# A nanobody against xanthine phosphoribosyltransferase

The target is xanthine phosphoribosyltransferase from Agathobacter rectalis.

Target sequence: MKELQDRILKDGQVIGTNILKVNKFINHQVDPVLMEHIGEDFANHFADKGITKVVTIESSGIAPALMAAAKMNVPLVILKKQPSKTLHNDLYQTQVTSFTTEKSYELTLSRDVISEDDNILLIDDFMADGEAATGAIRLLRMAHATVAGIGILIEKSFQPGRRKINEQGYEVYSLARIKYMDEYQIDFIEEN

Starting nanobody, numbered sequentially along the chain: QVQLQESGGGLVQAGGSLRLSCTTSGFTEGIKFSSWFRQAPGEEREFVGAIFGSGSYTDYADSVKGRFTISRDNAKNTFYLQMNSLKTEDTAVYYCAAVGKLVTNAYDPDQYDYWGQGTQVTVSS

Computed backbone of the complex, before any changes:
């Protein structure tokens, strides 16, 4: 998505070779017009997949996922994070470990908002090592729902996330794919 | 509007040293990073090195790495190219350049918005 790539170049900040800050338009301040256009791109790409619900992970994935869900006229389901391993009877739960921070959290899905009849579009803001997406897929499999598509705003393609998700049998559609970055340049992959 | 002015070029013997300066004026708060380029007669402009806003991050072309150093004085709105162990192949017009956004290829002169007029460096044997 050219508009997203251009916005990353204009307002993004790279720290070292591994951190992209998008504070000004995605995850601290949200540009609603950009989010609307992102939602339309996802809705158009997945239009023929019979999507019944959009699923995202809190917090920064909510805005673009809500715009996609609105365009597709389906509910948005939000996966919640919790710091403890406390078991809850009304949730599907799985542990996710961040490769970057080496910290773990519980990713949760409410049992009453998902069913085996659901065809899911999973949307997230970033993909790097693929652990968050893998955790979300595990929760959806526990619910016996179908993951019909995965949409990512920004993919760090120099990390293994896409490969790990492809090896599980899922295709990833990403709006901005980064092959390389440093504090002054970003090399994008043109294919989604 | 941003304007760039190079200074410090001249004639130097091989093995010698020279320091170039690039002074920026106008709306300098819009600059995200600055770079040095050079152009020998009949050649295309080639990337020499870059310095990012804070001055703590630098990058260099392989042909000059270890011999050239970029630094910045933010109080003077000036950045420098210190050239040591000069070789005859370093003979070129040296340009400073700047841009107000991240780029897709920092080595591509066409991605820079602001340019100085250039300063000649001649390295004699």
């Amino acid at each position: 998505m050219k508009e997203l790539q251009d916005r990353i170049l204009k307002d993004g900040q790279v720290i070292g070779t591994n951190i992209l800050k998008v504070n000004k338009f995605i995850n601290h301040q949200v540009d609603p017009v950009l989010m609307e256009h992102i939602g339309e791109d996802f809705a158009n790409h997945f239009a023929d997949k019979g999507i019944t619900k959009v699923v995202t992970i809190e917090s920064s994935g909510i805005a673009p996922a809500l715009m996609a869900a609105a365009k597709m006229n389906v509910p948005l389901v939000i996966l919640k994070k919790q710091p403890s391993k406390t078991l809850h009877n009304d949730l599907y739960q799985t542990q996710v470990t961040s490769f970057t921070t080496e910290k773990s959290y519980e990713l949760t899905l409410s049992r009453d908002v998902i069913s085996e009849d659901d065809n899911i579009l999973l949307i997230d803001d970033f993909m790097a090592d693929g652990e968050a997406a893998t955790g979300a897929i595990r929760l959806l499999r526990m619910a016996h729902a179908t993951v019909a598509g995965i949409g990512i705003l920004i993919e760090k393609s120099f990390q293994p996330g896409r490969r790990k998700i492809n090896e599980q049998g899922y295709e990833v559609y990403s709006l901005a794919r980064i092959k390389y970055m440093d504090e002054y340049q970003i090399d994008f992959i043109e294919e989604n | 509007q941003v304007q760039l002015q190079e200074s410090g070029g001249g004639l130097v013997q091989a093995g010698g040293s020279l320091r170039l300066s690039c002074t920026t004026s106008g709306f300098t708060e819009g600059i995200k990073f600055s770079s040095w380029f050079r152009q020998a007669p009949g050649e295309e402009r080639e990337f020499v090195g870059a310095i990012f806003g804070s001055g703590s991050y630098t990058d260099y072309a392989d042909s000059v790495k270890g011999r050239f150093t970029i630094s910045r004085d933010n109080a003077k709105n000036t950045f420098y190219l210190q050239m040591n162990s000069l070789k005859t192949e370093d003979t070129a017009v040296y340009y400073c350049a700047a841009v107000g956004k991240l780029v897709t290829n920092a080595y591509d002169p066409d991605q820079y918005d602001y340019w100085g007029q250039g300063t000649q460096v001649t390295v004699s044997s």

All structures and outcomes here are computed predictions, and none has been confirmed by experiment.

## CDR1 and CDR2 beside target Y184

The first trial combines F33I in the binder's CDR1 with Y57S in CDR2. The modelled interface improves, and this variant becomes the parent, the design on which further mutations are made. Both aromatic rings lie against target Y184 at the start, with Y57 also meeting target E183. Afterwards I33 only grazes Y184 and S57 has no lasting contact.

Elsewhere, binder K101 and L102 reach target K10 and V14 respectively, while binder K32 loses its hydrogen bond to the target's G12 backbone. Less bulk may let the nanobody settle differently, though neither mutation can be credited alone.

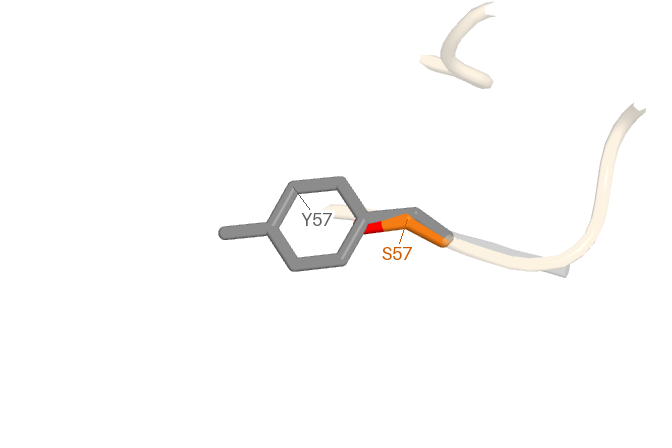
Y57S, with the old binder laid onto the new pose, the old side chain gray and the new one orange; target residues, blue in other close-ups, are too distant to be drawn. Throughout, dashed lines are the polar contacts of just the one model drawn; the text counts only contacts that most of the models share.

## CDR3 along the target's strand

With L102T in CDR3, the modelled interface deteriorates sharply. L102 shares a backbone hydrogen bond with target L9 and nestles among target L9, V14, Y184 and I186, whereas the variant cannot be placed reliably. Threonine is probably too short and polar for this largely hydrophobic patch, and leucine stays.

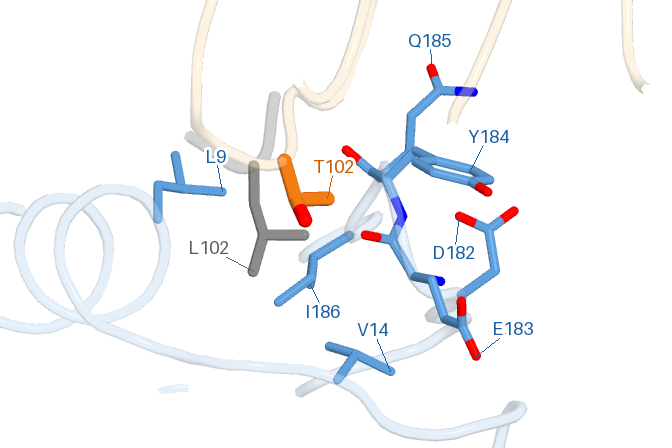
L102T laid onto the parent's pose, among target L9, V14, Y184 and I186.

Next come V103Q, N105Y and A106N together, which bring a large deterioration and are dropped. In the parent, V103 pairs its backbone with target Y184 and I186 and rests against target Q185. Binder N105 skims Q185, and the A106 backbone hydrogen bonds to it. The variant has no dependable binding position, so contacts cannot tell us which mutation is responsible.

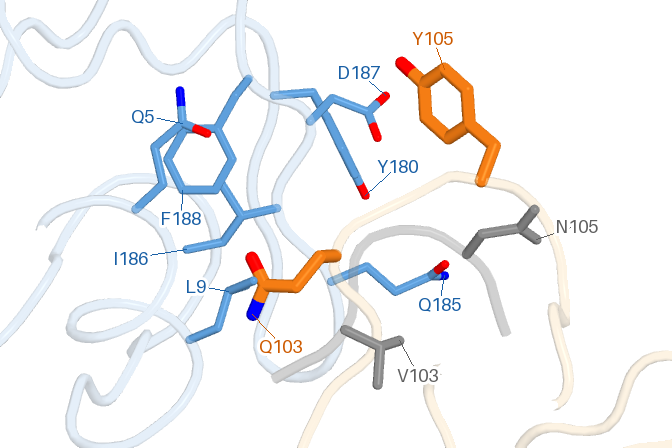
V103Q and N105Y laid onto the parent's pose, near target L9 and Q185 to F188.

The following trial makes F52I, V103I and A106R, and the modelled interface improves. R106 keeps alanine's backbone bond to target Q185 and adds a salt bridge to target D182, a side-chain bond to Q185 and contact with Y184. Binder I52 touches target E183 as well as Y184, while I103 keeps the backbone pairing but loses valine's contact with Q185.

Binder K32 now bonds to the target backbone at K10 and G12, and the binder's A50 backbone to Y184, although contacts with target V14 and F188 lapse. A long, positive side chain reaching an acidic residue is a plausible source of the gain, but it is not tested alone. All three mutations carry forward.

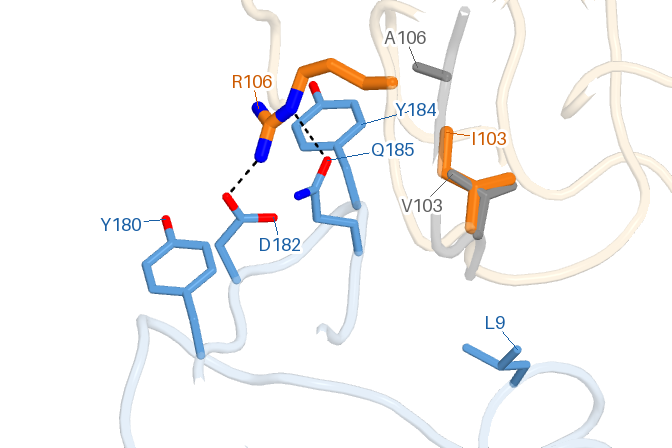
V103I and A106R beside target D182, Y184 and Q185.

I103N, made on this new parent, causes the modelled interface to deteriorate badly. The parent's bonds from this position to target Y184 and I186 use only backbone atoms, yet the asparagine variant finds no convincing fit. Beta-branched residues favor an extended backbone, and asparagine may hold that shape less well.

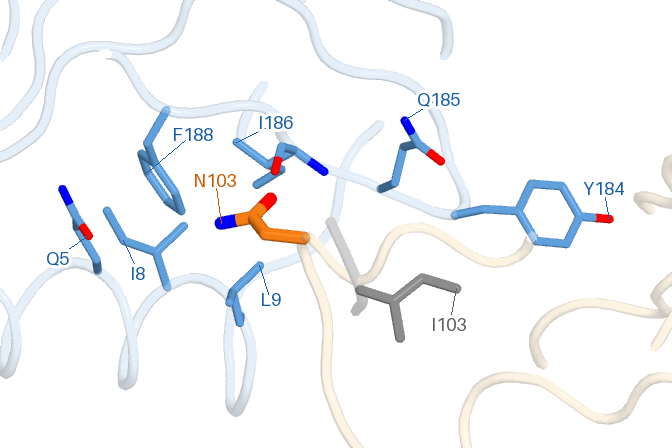
I103N laid onto the parent's pose, near target L9, Y184, Q185 and I186.

Combining G100Y, L102V and T104V also produces a large deterioration. In the parent, G100 brushes target K10, and both L102 and T104 lean on target L9. The variant's placement is too uncertain to read, so crowding at 100, shorter reach at 102 and the missing hydroxyl at 104 all remain possible causes.

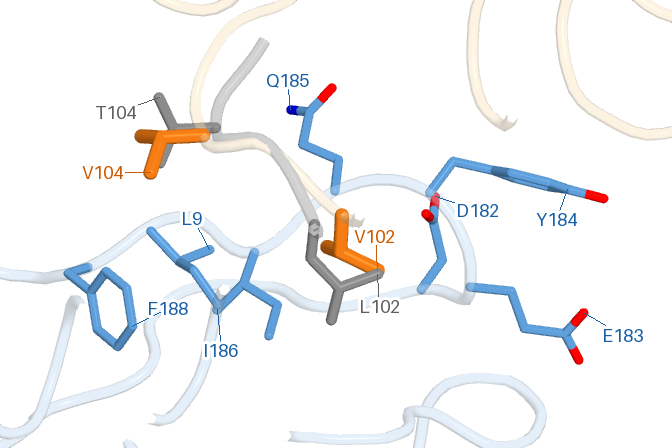
L102V and T104V with target L9, Y184, I186 and F188.

## The surface around target D182 to Q185

When I52L is paired with R106N, the modelled interface deteriorates greatly. L52 meets target E183 and Y184 just as isoleucine does, but N106 retains only the backbone bond to target Q185. Several hydrogen bonds to target K10 and Y184 also disappear, and a new salt bridge from binder E29 to K10 does not compensate. Losing arginine's reach and charge seems the likelier cause.

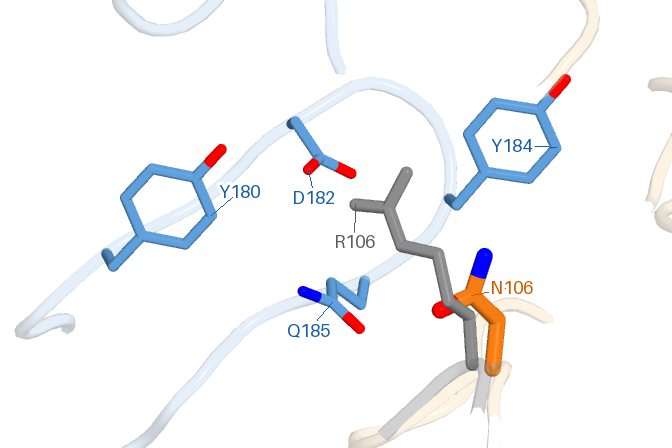
R106N beside target D182, Y184 and Q185.

K101M with R106Y likewise leaves the modelled interface far poorer. Binder K101 has only glancing contact with target L9 and K10, whereas R106 is closely engaged. Tyrosine cannot replace the salt bridge to target D182, which may explain the result, although the variant gives no trustworthy arrangement to inspect.

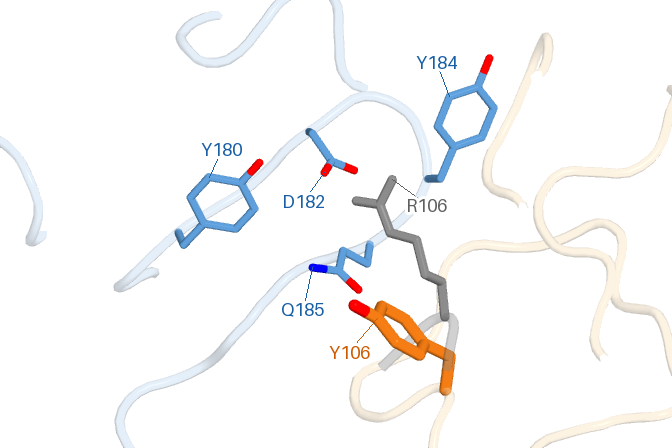
R106Y near target Y180, D182, Y184 and Q185.

Back in CDR2, S57R makes the modelled interface deteriorate. In the current parent, S57 hydrogen bonds to target E183 and, through its backbone, to target Y184. Arginine holds neither contact despite the nearby negative charge, and the backbones of binder A50 and T58 also release Y184. Binder T104 gains contacts with target Q185 and F188, but the long side chain appears to unsettle CDR2.

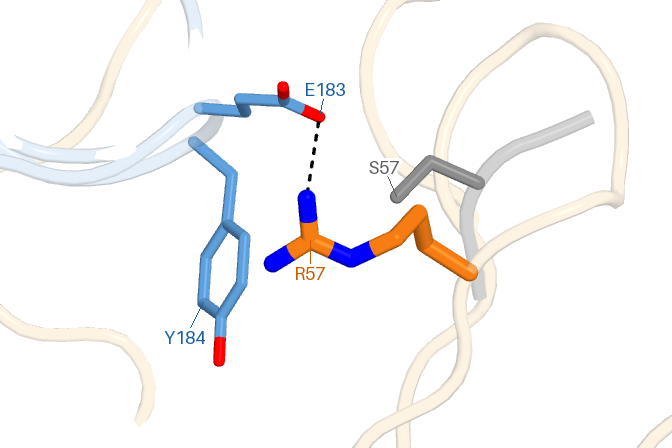
S57R next to target E183 and Y184.

A trial of N105G with R106N gives a steep deterioration. The G105 backbone finds target D187, but N106 keeps none of arginine's contacts with target D182, Y184 and Q185. Binder A50 also comes away from Y184. One new backbone bond seems a poor exchange for that network, and glycine may loosen the loop too.

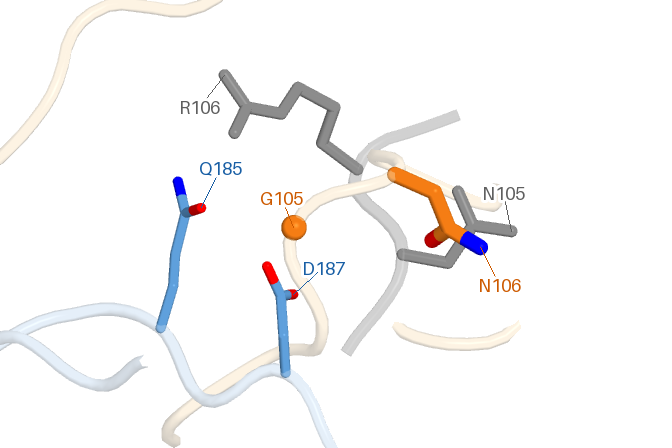
N105G and R106N with target Q185 and D187, the old binder laid onto the new pose.

With S57N and D59I, the modelled interface deteriorates. N57 preserves serine's hydrogen bonds and adds contact with target Y184. I59 still lies against that tyrosine but loses its backbone bond to it, and binder A50 loses its hold there as well. This suggests a disturbed fit around the ring, which either mutation could cause.

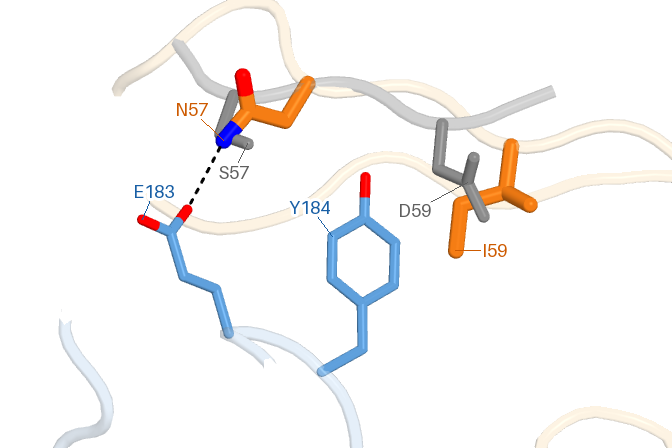
S57N and D59I beside target E183 and Y184.

I33L, A50S and N105P go in together, and the deterioration is large. Binder I33 and A50 both touch target Y184 in the parent, while N105 hardly meets target Q185. No reliable complex emerges for the variant. Altered shape and polarity around the tyrosine could be to blame, as could proline's restriction of the CDR3 backbone.

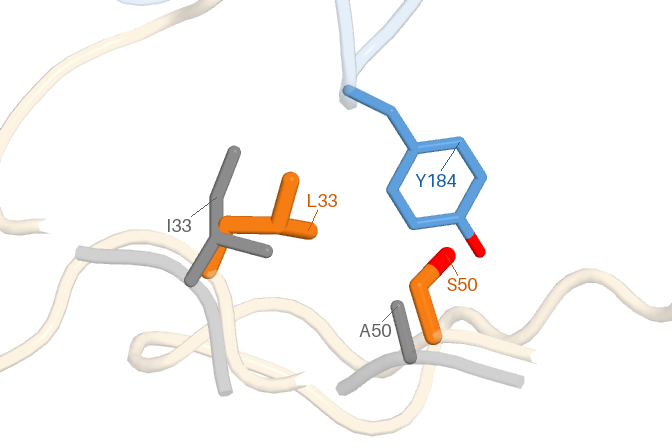
I33L and A50S around target Y184.

## CDR3 between target L9 and Q185

Under T104N and R106Q, the modelled interface deteriorates severely, so the parent again stands. Binder T104 rests on target L9 and R106 bridges to target D182, but the replacements cannot be positioned with confidence. Asparagine lacks threonine's methyl group and glutamine lacks arginine's charge, and either loss might matter.

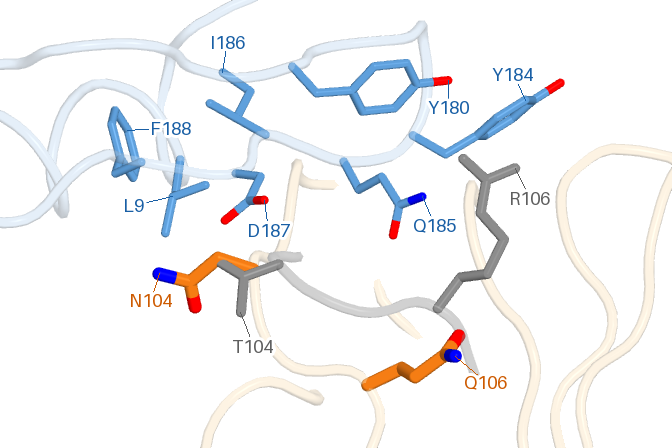
T104N and R106Q near target L9, Y184, Q185 and F188.

L102V alone is enough for a large deterioration. Leucine spans target L9, Y184 and I186, while the valine variant has no well-defined placement. Since threonine also fares badly, hydrophobicity alone seems insufficient: the site probably needs leucine's length, or disfavors branching next to the backbone. This mutation could also account for the earlier result with G100Y and T104V.

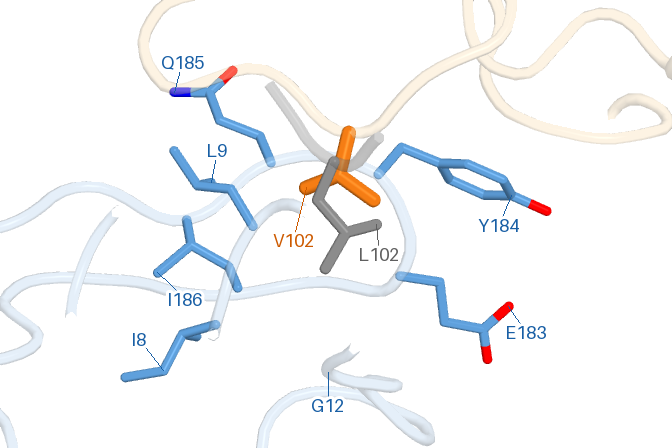
L102V among target I8, L9, Y184 and I186.

I103V restores the starting residue, and the modelled interface improves, making this the parent. Valine keeps the backbone pairing with target Y184 and I186 and regains contact with target Q185, while binder S57 adds a hydrogen bond to Y184. The smaller beta-branched side chain apparently fits better. By inference, the earlier gain with V103I comes from its companions, F52I, A106R or both.

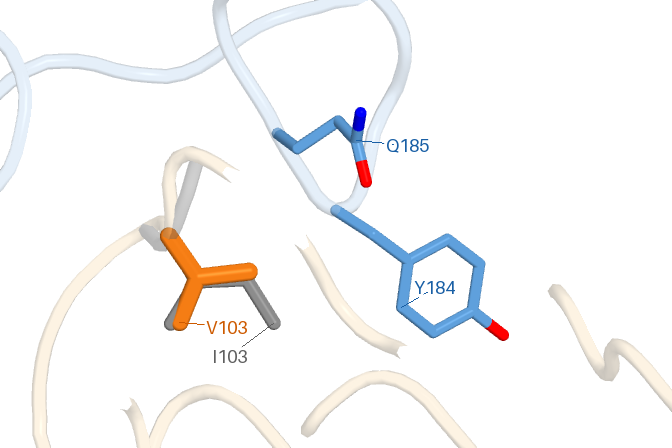
I103V beside target Y184 and Q185.

## The rim around target Y184

D59G causes the modelled interface to deteriorate. Aspartate lies against target Y184, whereas glycine offers only a backbone hydrogen bond, and binder S57 loses its side-chain bond to that tyrosine. The aspartate probably helps support the local fit, and it is kept.

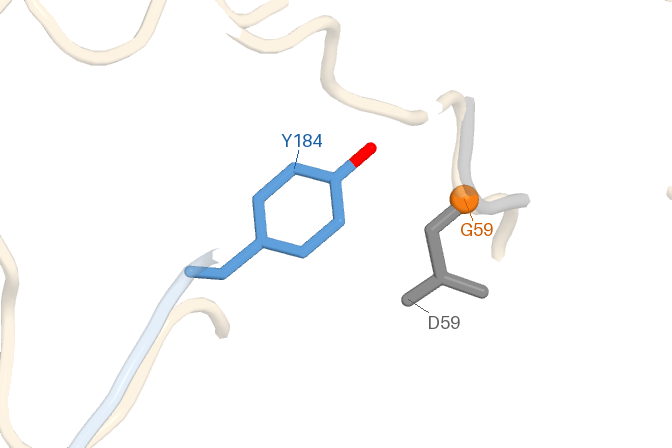
D59G next to target Y184.

With A50G, N105D and R106N, the modelled interface deteriorates markedly, and none is retained. G50 keeps the backbone bond to target Y184 but loses alanine's nonpolar contact, and D105 stays as peripheral as asparagine. N106 still touches Y184 and bonds through its backbone to target Q185, but the side-chain bond to Q185 and the salt bridge to target D182 are gone. The losses at 50 and 106 may both contribute.

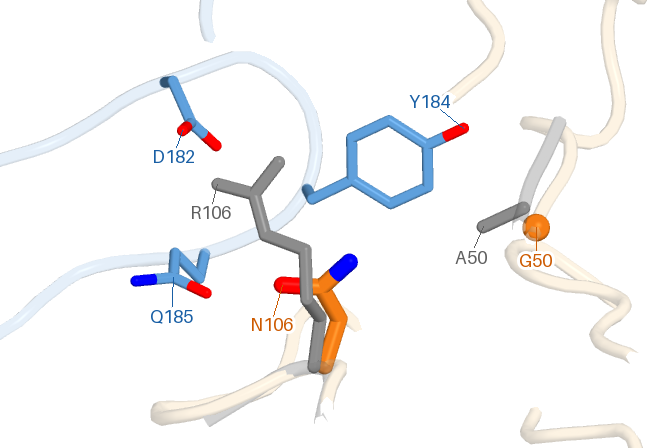
A50G and R106N with target D182, Y184 and Q185.

## The whole interface

The best design of the series carries F33I, F52I, Y57S and A106R. Its modelled interface is greatly improved over the start and is predicted with moderate confidence.

Final sequence: QVQLQESGGGLVQAGGSLRLSCTTSGFTEGIKISSWFRQAPGEEREFVGAIIGSGSSTDYADSVKGRFTISRDNAKNTFYLQMNSLKTEDTAVYYCAAVGKLVTNRYDPDQYDYWGQGTQVTVSS

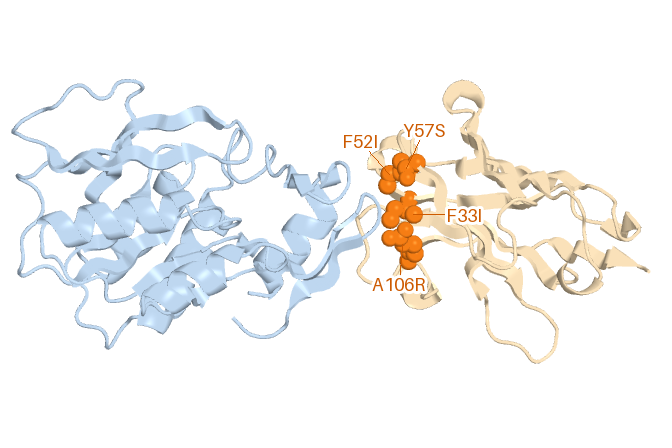
The final complex, with the target pale blue, the binder pale orange and side chains that differ from the start as orange spheres.

The predictions favor a CDR3 that pairs its backbone with target L9, Y184 and I186. Single mutations give the clearest guidance: leucine at binder 102 to reach the hydrophobic patch, and valine at 103 ahead of isoleucine and far ahead of asparagine. Arginine is favored at 106, where it engages target D182, Y184 and Q185. Every variant that replaces it fares far worse, although each carries other mutations too.

Around target Y184, the favored binder has isoleucines at 33 and 52, alanine at 50, a small polar serine at 57 and aspartate at 59. Binder K32 and T104 add contacts along target L9 to G12. The predictions argue against short branched residues at 102, arginine at 57, glycine at 59 and giving up the positive charge at 106.